Client: The target is an acetyltransferase from Synechococcales. Its site is a mostly helical surface with adjoining loop residues, and the binder is a nanobody.

Target sequence: MTQSDPAPSRQELESTHKELSDYRDRLAADVLAMGRKLKLPRPMVEQNIAQHDELNRLDGVLRQLEAQIRTMAD

Starting nanobody: ELQLVESGGGLVQAGGSLTVSCAASGRTSSIQNIGWSRQAPGKERELVAVISRGGSIKYADTVKGRFTISRDNAKNTLYLQMNSLKPEDTAMYYCAALLQYDPGNIYWGQGTQVTVSG

Structure prediction before any mutation:
């Protein structure tokens, strides 16, 4: 049990989700732009997104936040 | 920091073969895509061949069936075997790479000249 760790509110989770989602979108746009600058074929640019370690980590965290928010709505 | 150094360019007769190499050093484990682009005088730089981190390969239509890209991960070296060379293949050949997370940067080598006569 910790005194410094009360459960976050729904609004706090939603704010965190938005901030991380905005960051995730900017990073994905950067990966897309670099692929286009090198003139990579579209399937390979899509593969760059799918294989991107940081984007995958962010997507995992976002899915966890979404599940937590759904639980609170019940 | 990623460094790319090309070698193996030269003069070759039409119909001949040549292999160019790209030695990579530094942040090689972060490479997401690595490949070859070429630039002929007065033309835009064009993608020739590229290999992805997962092993997928794409060739420009103009070289398909004649050129082969390969990678030796133990030596951090990328190869382009060029067969059935044509005068239209004459260009400066550049090794290029994208790192998985380094927005705004394409890493280029200095280039190696391939000249096809005949």
């Amino acid at each position: 049990m910790t005194q410094s760790d009360p459960a976050p509110s729904r609004q706090e989770l939603e704010s965190t989700h938005k901030e991380l989602s905005d960051y995730r979108d900017r990073l994905a746009a950067d990966v897309l732009a670099m692929g286009r600058k090198l003139k990579l074929p579209r399937p390979m640019v899509e593969q760059n997104i799918a294989q991107h370690d940081e984007l995958n980590r962010l997507d995992g965290v976002l899915r966890q936040l979404e599940a937590q928010i759904r639980t609170m709505a019940d | 920091e990623l460094q790319l150094v090309e070698s193996g360019g030269g003069l070759v007769q039409a119909g001949g073969s040549l292999t160019v190499s790209c030695a990579a050093s530094g942040r090689t484990s972060s490479i997401q895509n690595i490949g070859w682009s070429r630039q002929a005088p007065g033309k835009e730089r064009e993608l020739v061949a590229v290999i992805s981190r997962g092993g997928s390969i794409k060739y420009a239509d103009t070289v398909k069936g004649r050129f082969t890209i390969s990678r030796d991960n133990a030596k951090n070296t990328l190869y382009l075997q060029m067969n059935s060379l044509k005068p239209e293949d004459t260009a400066m050949y550049y090794c290029a790479a994208l790192l998985q997370y380094d927005p705004g940067n394409i890493y280029w080598g200095q280039g190696t000249q391939v000249t096809v006569s005949g």

How do they meet?

Consultant: All structures here are computed, and changes in binding reflect how a model rates each variant's interface, with nothing measured. Numbering runs sequentially along each chain, without an antibody scheme.

The binder's Leu98 and Ile106 in CDR3 cover target Met34 and Leu38, while its Leu47 and Val50 rest on target Leu40. Among the polar contacts, binder Asn33 hydrogen-bonds to target Asn48, and binder Glu44 and Arg53 form salt bridges with target Lys39 and Asp53, respectively.

Client: What does Gly104→Arg in CDR3 do?

Consultant: Predicted affinity increases, and this variant becomes the baseline. Glycine only grazes target Met34, whereas arginine lies against target Asp30 and forms a salt bridge with it. Binder Gln100 also gains a hydrogen bond to the target's Asp53 backbone. The benefit may come from having a side chain that reaches Asp30, whether or not charge contributes.

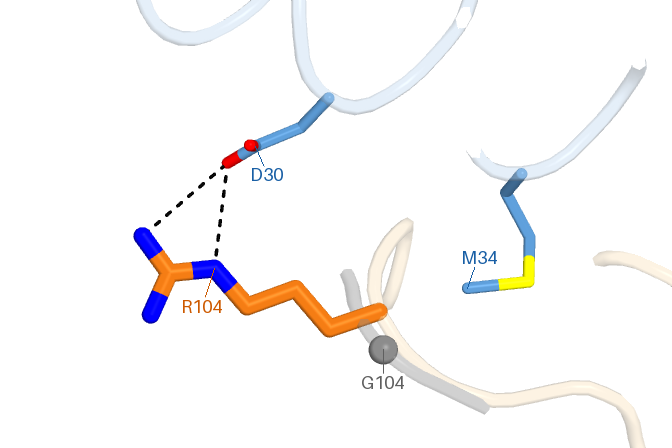
Gly104→Arg beside target Asp30 and Met34, with the old side chain gray, the new one orange and target residues blue. These views use one predicted model apiece and draw its polar contacts as dashes; a bond that most other predictions lack is treated as absent in the text.

Client: And Ile106→Trp, further along that loop?

Consultant: It comes out far behind in the prediction. Isoleucine sits against target Lys37 and Leu38, but with tryptophan the model cannot place the binder reliably. The broad indole ring is probably too large for that space.

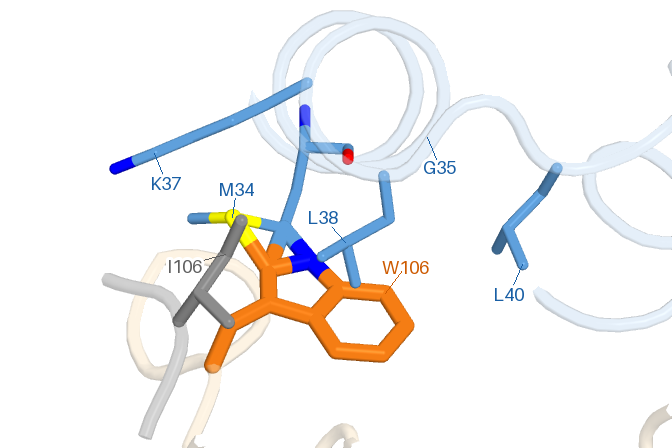
Ile106→Trp with target Met34, Gly35, Lys37, Leu38 and Leu40.

Client: What about Ile106→Asn?

Consultant: Predicted binding is much weaker, so isoleucine stays. Again no dependable pose emerges. Asparagine is close to isoleucine in size, which suggests that a polar amide is a poor partner for target Leu38 and the hydrocarbon stem of Lys37.

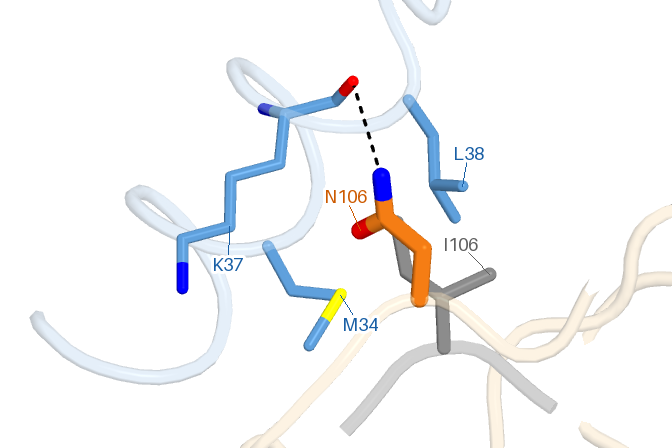
Ile106→Asn with target Met34, Lys37 and Leu38.

Client: How does the neighbouring mutation Asn105→Ser fare?

Consultant: It ranks lower than the baseline and is dropped. Both side chains merely brush target Met34, so local contacts offer no explanation. Elsewhere, binder Asn33 leaves target Leu40, and binder Gln100 loses its bond to the target's Asp53 backbone, suggesting an indirect shift in fit.

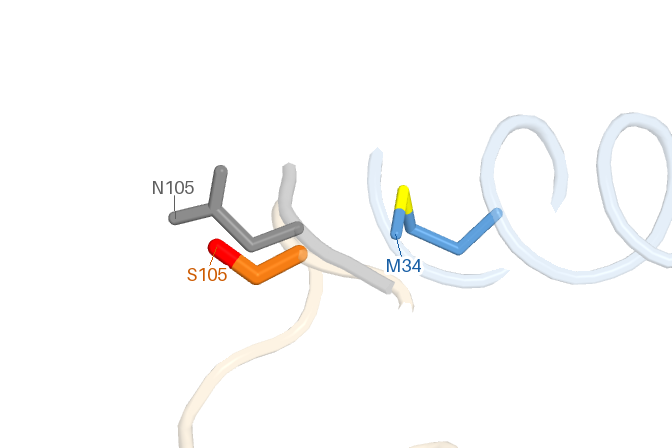
Asn105→Ser near target Met34.

Client: In CDR2, what happens with Arg53→Tyr?

Consultant: Predicted affinity decreases, and arginine is kept. The salt bridge to target Asp53 disappears, and tyrosine finds no lasting partner. Binder Tyr101 picks up a hydrogen bond to Asp53, but binder Gln32 loses one to target Asn48, and binder Leu47 comes off target Leu40. Accommodating the ring may cost more than losing the charge does.

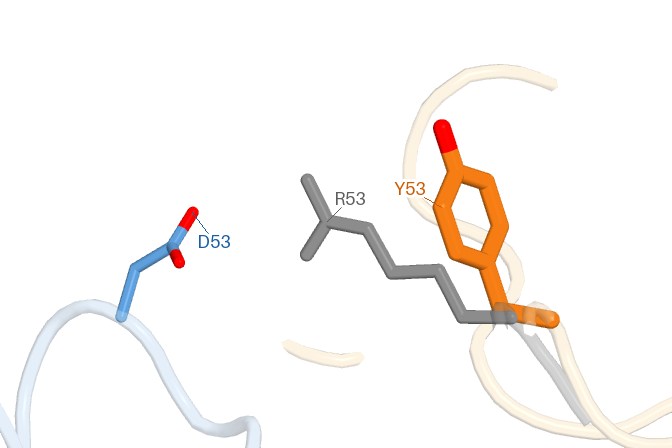
Arg53→Tyr near target Asp53.

Client: And Ser52→Met beside it?

Consultant: That is predicted to be very damaging, so serine stays. It fits against target Met44, while the methionine variant has no trustworthy bound arrangement. Although a hydrophobic partner could suit Met44, there is probably too little room for a long one.

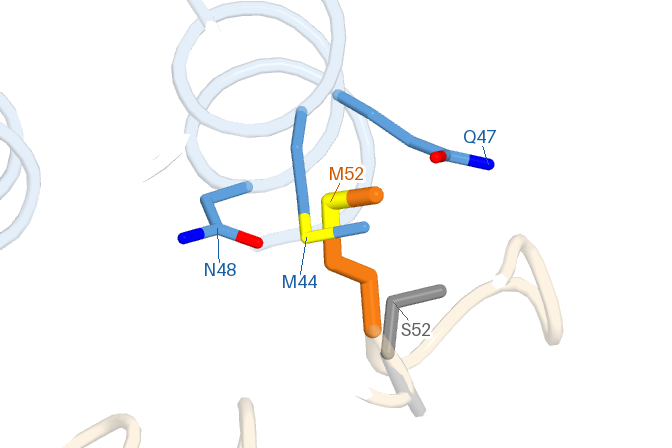
Ser52→Met overlaid on the baseline's pose, with target Met44, Gln47 and Asn48.

Client: What about Lys58→His, also in CDR2?

Consultant: This variant comes out ahead in the prediction and becomes the baseline. Both residues lean on target Pro41, and the only other change is that binder Asn33 loses contact with target Leu40. A flat imidazole may suit the proline ring better than flexible lysine, though the contacts alone do not explain the gain.

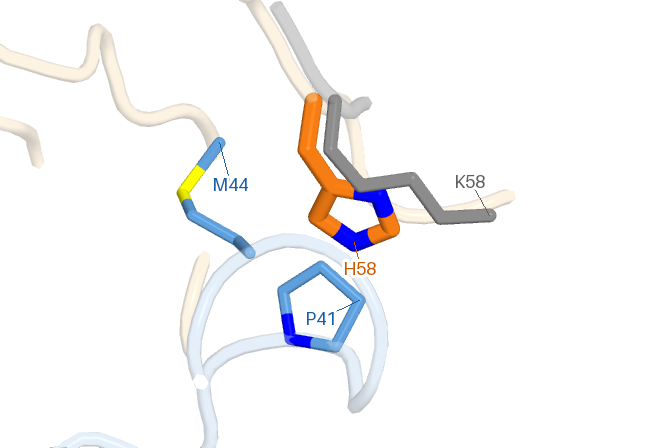
Lys58→His with target Pro41 and Met44.

Client: Back in CDR3, how does Asp102→Ile do?

Consultant: It ranks far lower and is not kept. Aspartate has no persistent target contact, whereas isoleucine reaches target Leu27, and binder Asn105 settles onto target Met34. However, binder Pro103 parts from target Asp30, and binder Ser52 from target Met44. The new hydrophobic contact may pull the loop out of a more favorable position.

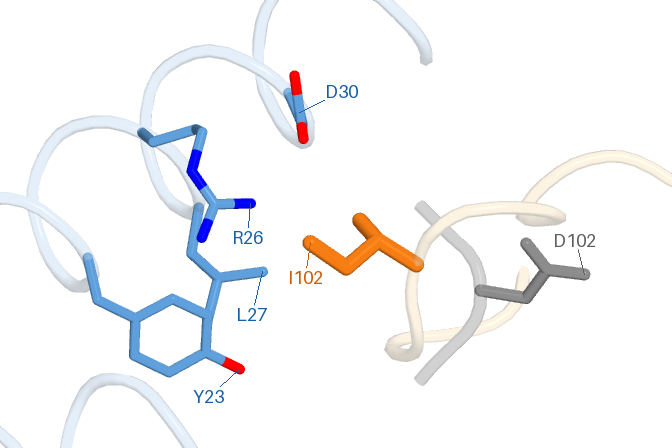
Asp102→Ile with target Tyr23, Arg26, Leu27 and Asp30.

Client: And Tyr101→Asp, one residue earlier?

Consultant: Predicted binding is stronger, so the mutation joins Arg104 and His58 in the baseline. Tyrosine only skims target Asp53 and Glu54, and aspartate makes no consistent contact with the target. The contacts leave this gain unexplained, and charge matching would hardly suggest it beside acidic target residues.

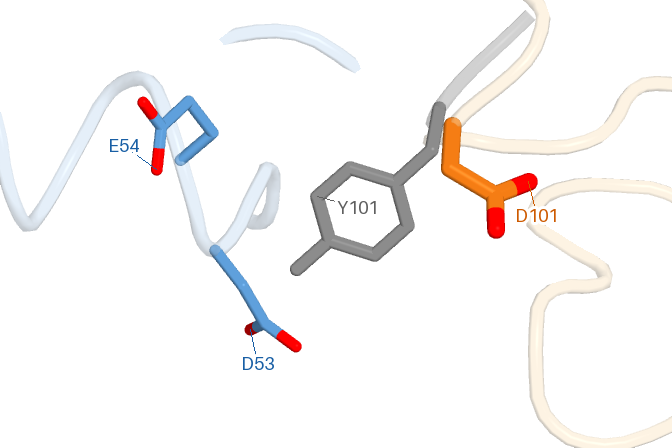
Tyr101→Asp near target Asp53 and Glu54.

Client: What does Asn105→Gln do?

Consultant: It is predicted to be tolerated, with no real gain, so asparagine remains. Either amide only grazes target Met34. Binder Pro103 trades target Leu27 for Val31, and binder Leu47 gains contact with target Leu38. Given the serine result, an amide here may help preserve the loop's shape.

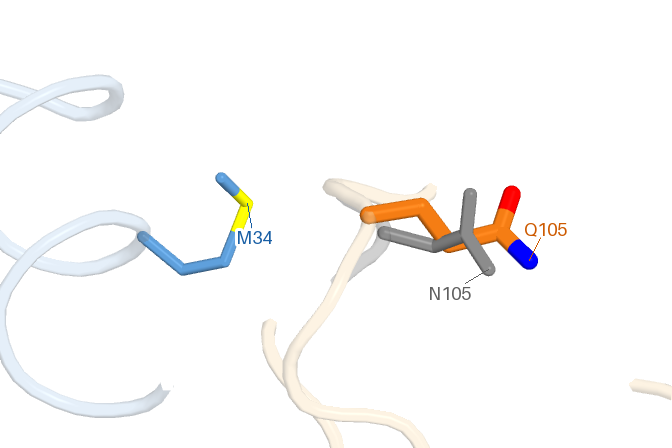
Asn105→Gln near target Met34.

Client: How about Arg53→Asn in CDR2?

Consultant: Predicted affinity is about the same, and the baseline stands. Asparagine gives up the salt bridge to target Asp53 without finding another partner. Binder Gln32 moves its hydrogen bond to the backbone of target Asn48, binder Pro103 gains target Val31, and binder Gln100 loses its bond to target Gln51. The salt bridge thus seems dispensable, which points to bulk or shape as tyrosine's problem.

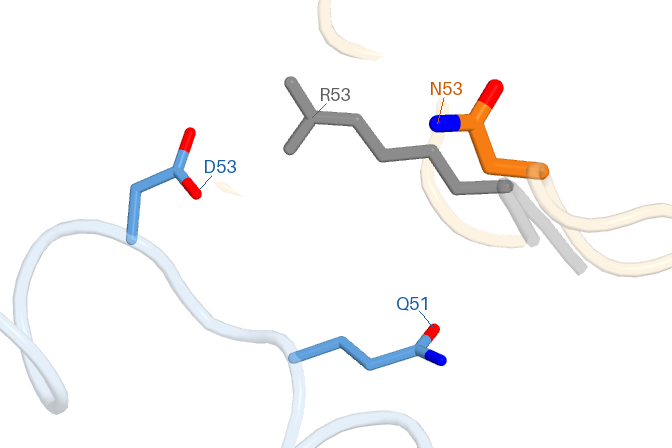
Arg53→Asn with target Gln51 and Asp53.

Client: And Ser56→Met in the same loop?

Consultant: It ranks level with the baseline and is not carried forward. Serine's hydrogen bond to target Gln47 gives way to methionine lying across target Pro43, Met44 and Gln47. Binder Ser52 now bonds to Gln47, and binder Gln32 switches to the target's Asn48 backbone. These exchanges appear to balance out.

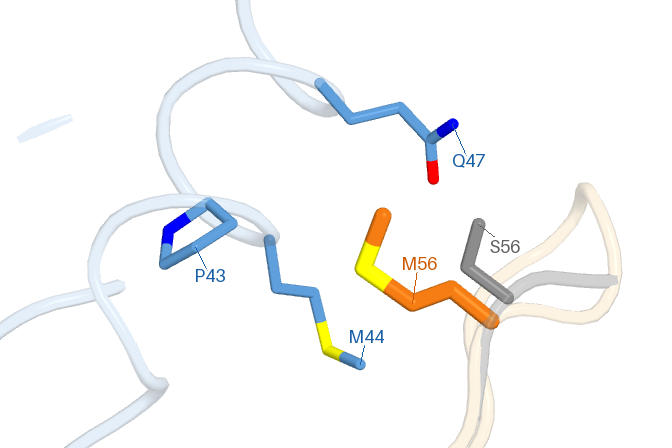
Ser56→Met with target Pro43, Met44 and Gln47.

Client: What happens with Arg104→Val in CDR3?

Consultant: Predicted binding is essentially unchanged, and arginine stays. Valine still rests on target Asp30 but cannot form the salt bridge. The earlier gain over glycine therefore probably comes from packing or a less flexible loop, more than from charge.

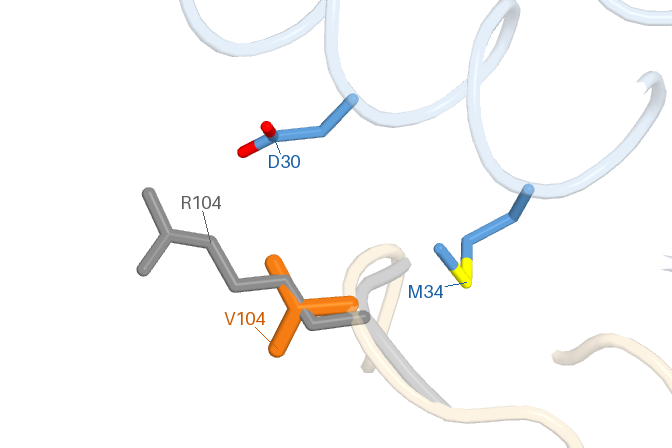
Arg104→Val with target Asp30 and Met34.

Client: And Ala96→Asp, at the base of CDR3?

Consultant: It comes out behind in the prediction, so alanine remains. Both residues have only marginal contact with target Leu38, but target Lys39 loses its hydrogen bond with the binder's Arg45 backbone and its contact with binder Leu47. A charge beside this hydrophobic patch may unsettle the nearby framework contacts.

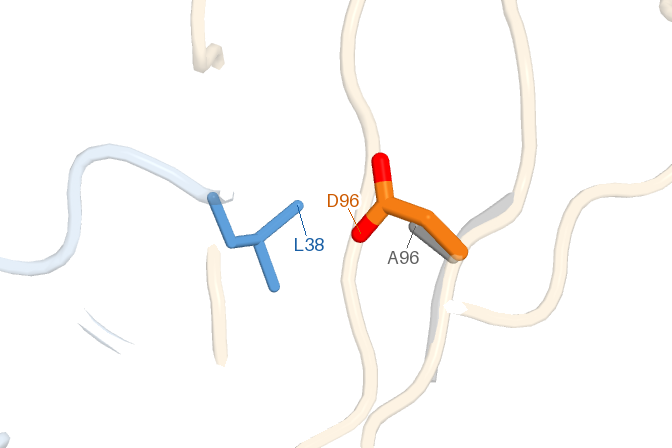
Ala96→Asp near target Leu38.

Client: How does Ile106→Tyr compare?

Consultant: Predicted affinity decreases sharply, and isoleucine is retained. In this baseline it spans target Met34, Lys37 and Leu38, while tyrosine keeps only Lys37. Binder Leu47 also leaves target Leu40, and binder Gln100 loses its bond to target Asp53. Together with tryptophan and asparagine, this suggests a need for a compact aliphatic side chain.

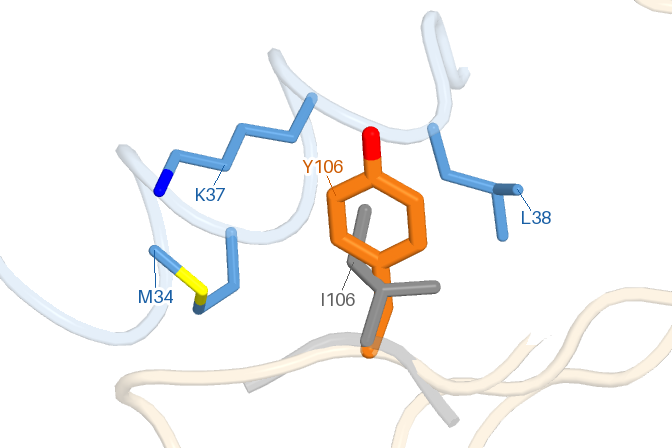
Ile106→Tyr with target Met34, Lys37 and Leu38.

Client: In CDR1, what does Asn33→Gln do?

Consultant: It ranks far lower and is set aside. Glutamine preserves the hydrogen bond to target Asn48, yet binder Arg45 loses its backbone bond to target Lys39, and binder Leu47 separates from target Lys39 and Leu40. The extra methylene may push the target's loop away from the framework.

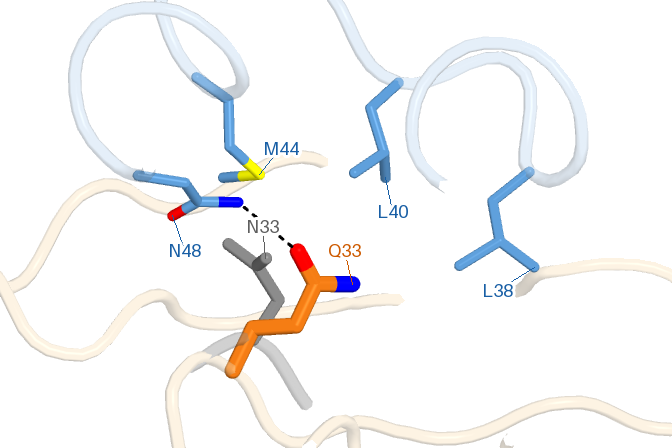
Asn33→Gln with target Leu38, Leu40, Met44 and Asn48.

Client: And Asn33→His?

Consultant: Predicted binding is far weaker, so asparagine stays. Where the baseline has a hydrogen bond to target Asn48, this variant yields no reliable complex to inspect. Like glutamine, histidine is larger than asparagine, so tight space is a plausible cause.

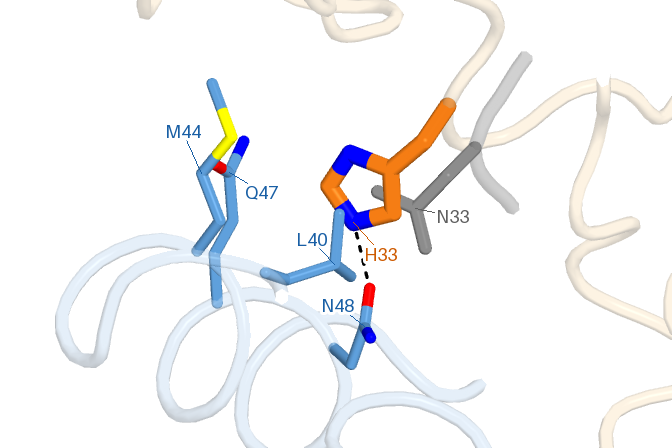
Asn33→His with target Leu40, Met44, Gln47 and Asn48.

Client: Which design is best overall?

Consultant: The one carrying Lys58→His + Tyr101→Asp + Gly104→Arg. It ranks far higher than the start, and its interface is predicted with moderate confidence.

Final sequence: ELQLVESGGGLVQAGGSLTVSCAASGRTSSIQNIGWSRQAPGKERELVAVISRGGSIHYADTVKGRFTISRDNAKNTLYLQMNSLKPEDTAMYYCAALLQDDPRNIYWGQGTQVTVSG

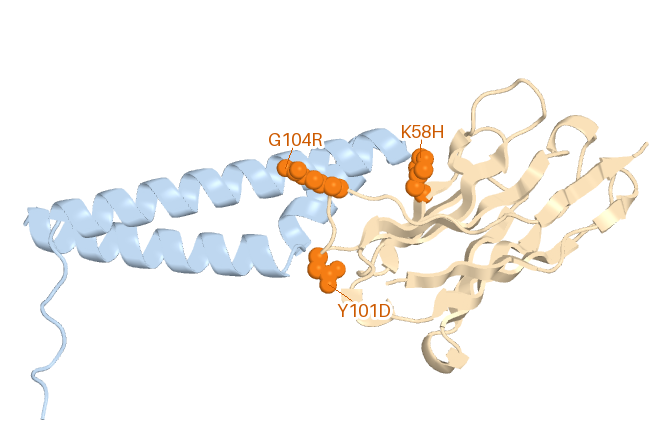
The whole final complex, with the target pale blue, the binder pale orange and side chains that differ from the start as orange spheres.

Client: So what does this target want from a binder?

Consultant: The predictions favor closely fitted hydrophobic cover: binder Leu98, Ile106 and Trp108 over the target's Met34 and Leu38 patch, and binder Leu47 and Val50 on target Leu40. Around it, binder Glu44 and Arg45 hold target Lys39, binder Gln32 and Asn33 bond to target Asn48, and binder Gln100 bonds along target Gln51 to Asp53. Of these binder positions, only 33 and 106 are varied, and they favor a short amide and a compact aliphatic side chain, respectively.

Elsewhere on the binder, the predictions favor a small residue at 52, histidine at 58 against target Pro41, aspartates at 101 and 102, an amide at 105, and a side chain at 104 that reaches target Asp30. The salt bridges from 53 and 104 each appear optional, and 56 accepts serine or methionine.

They argue against aromatic or polar residues at 106, extra bulk at 33 or 52, tyrosine at 53, a negative charge at 96, and isoleucine at 102, where a new hydrophobic contact comes at the expense of existing ones.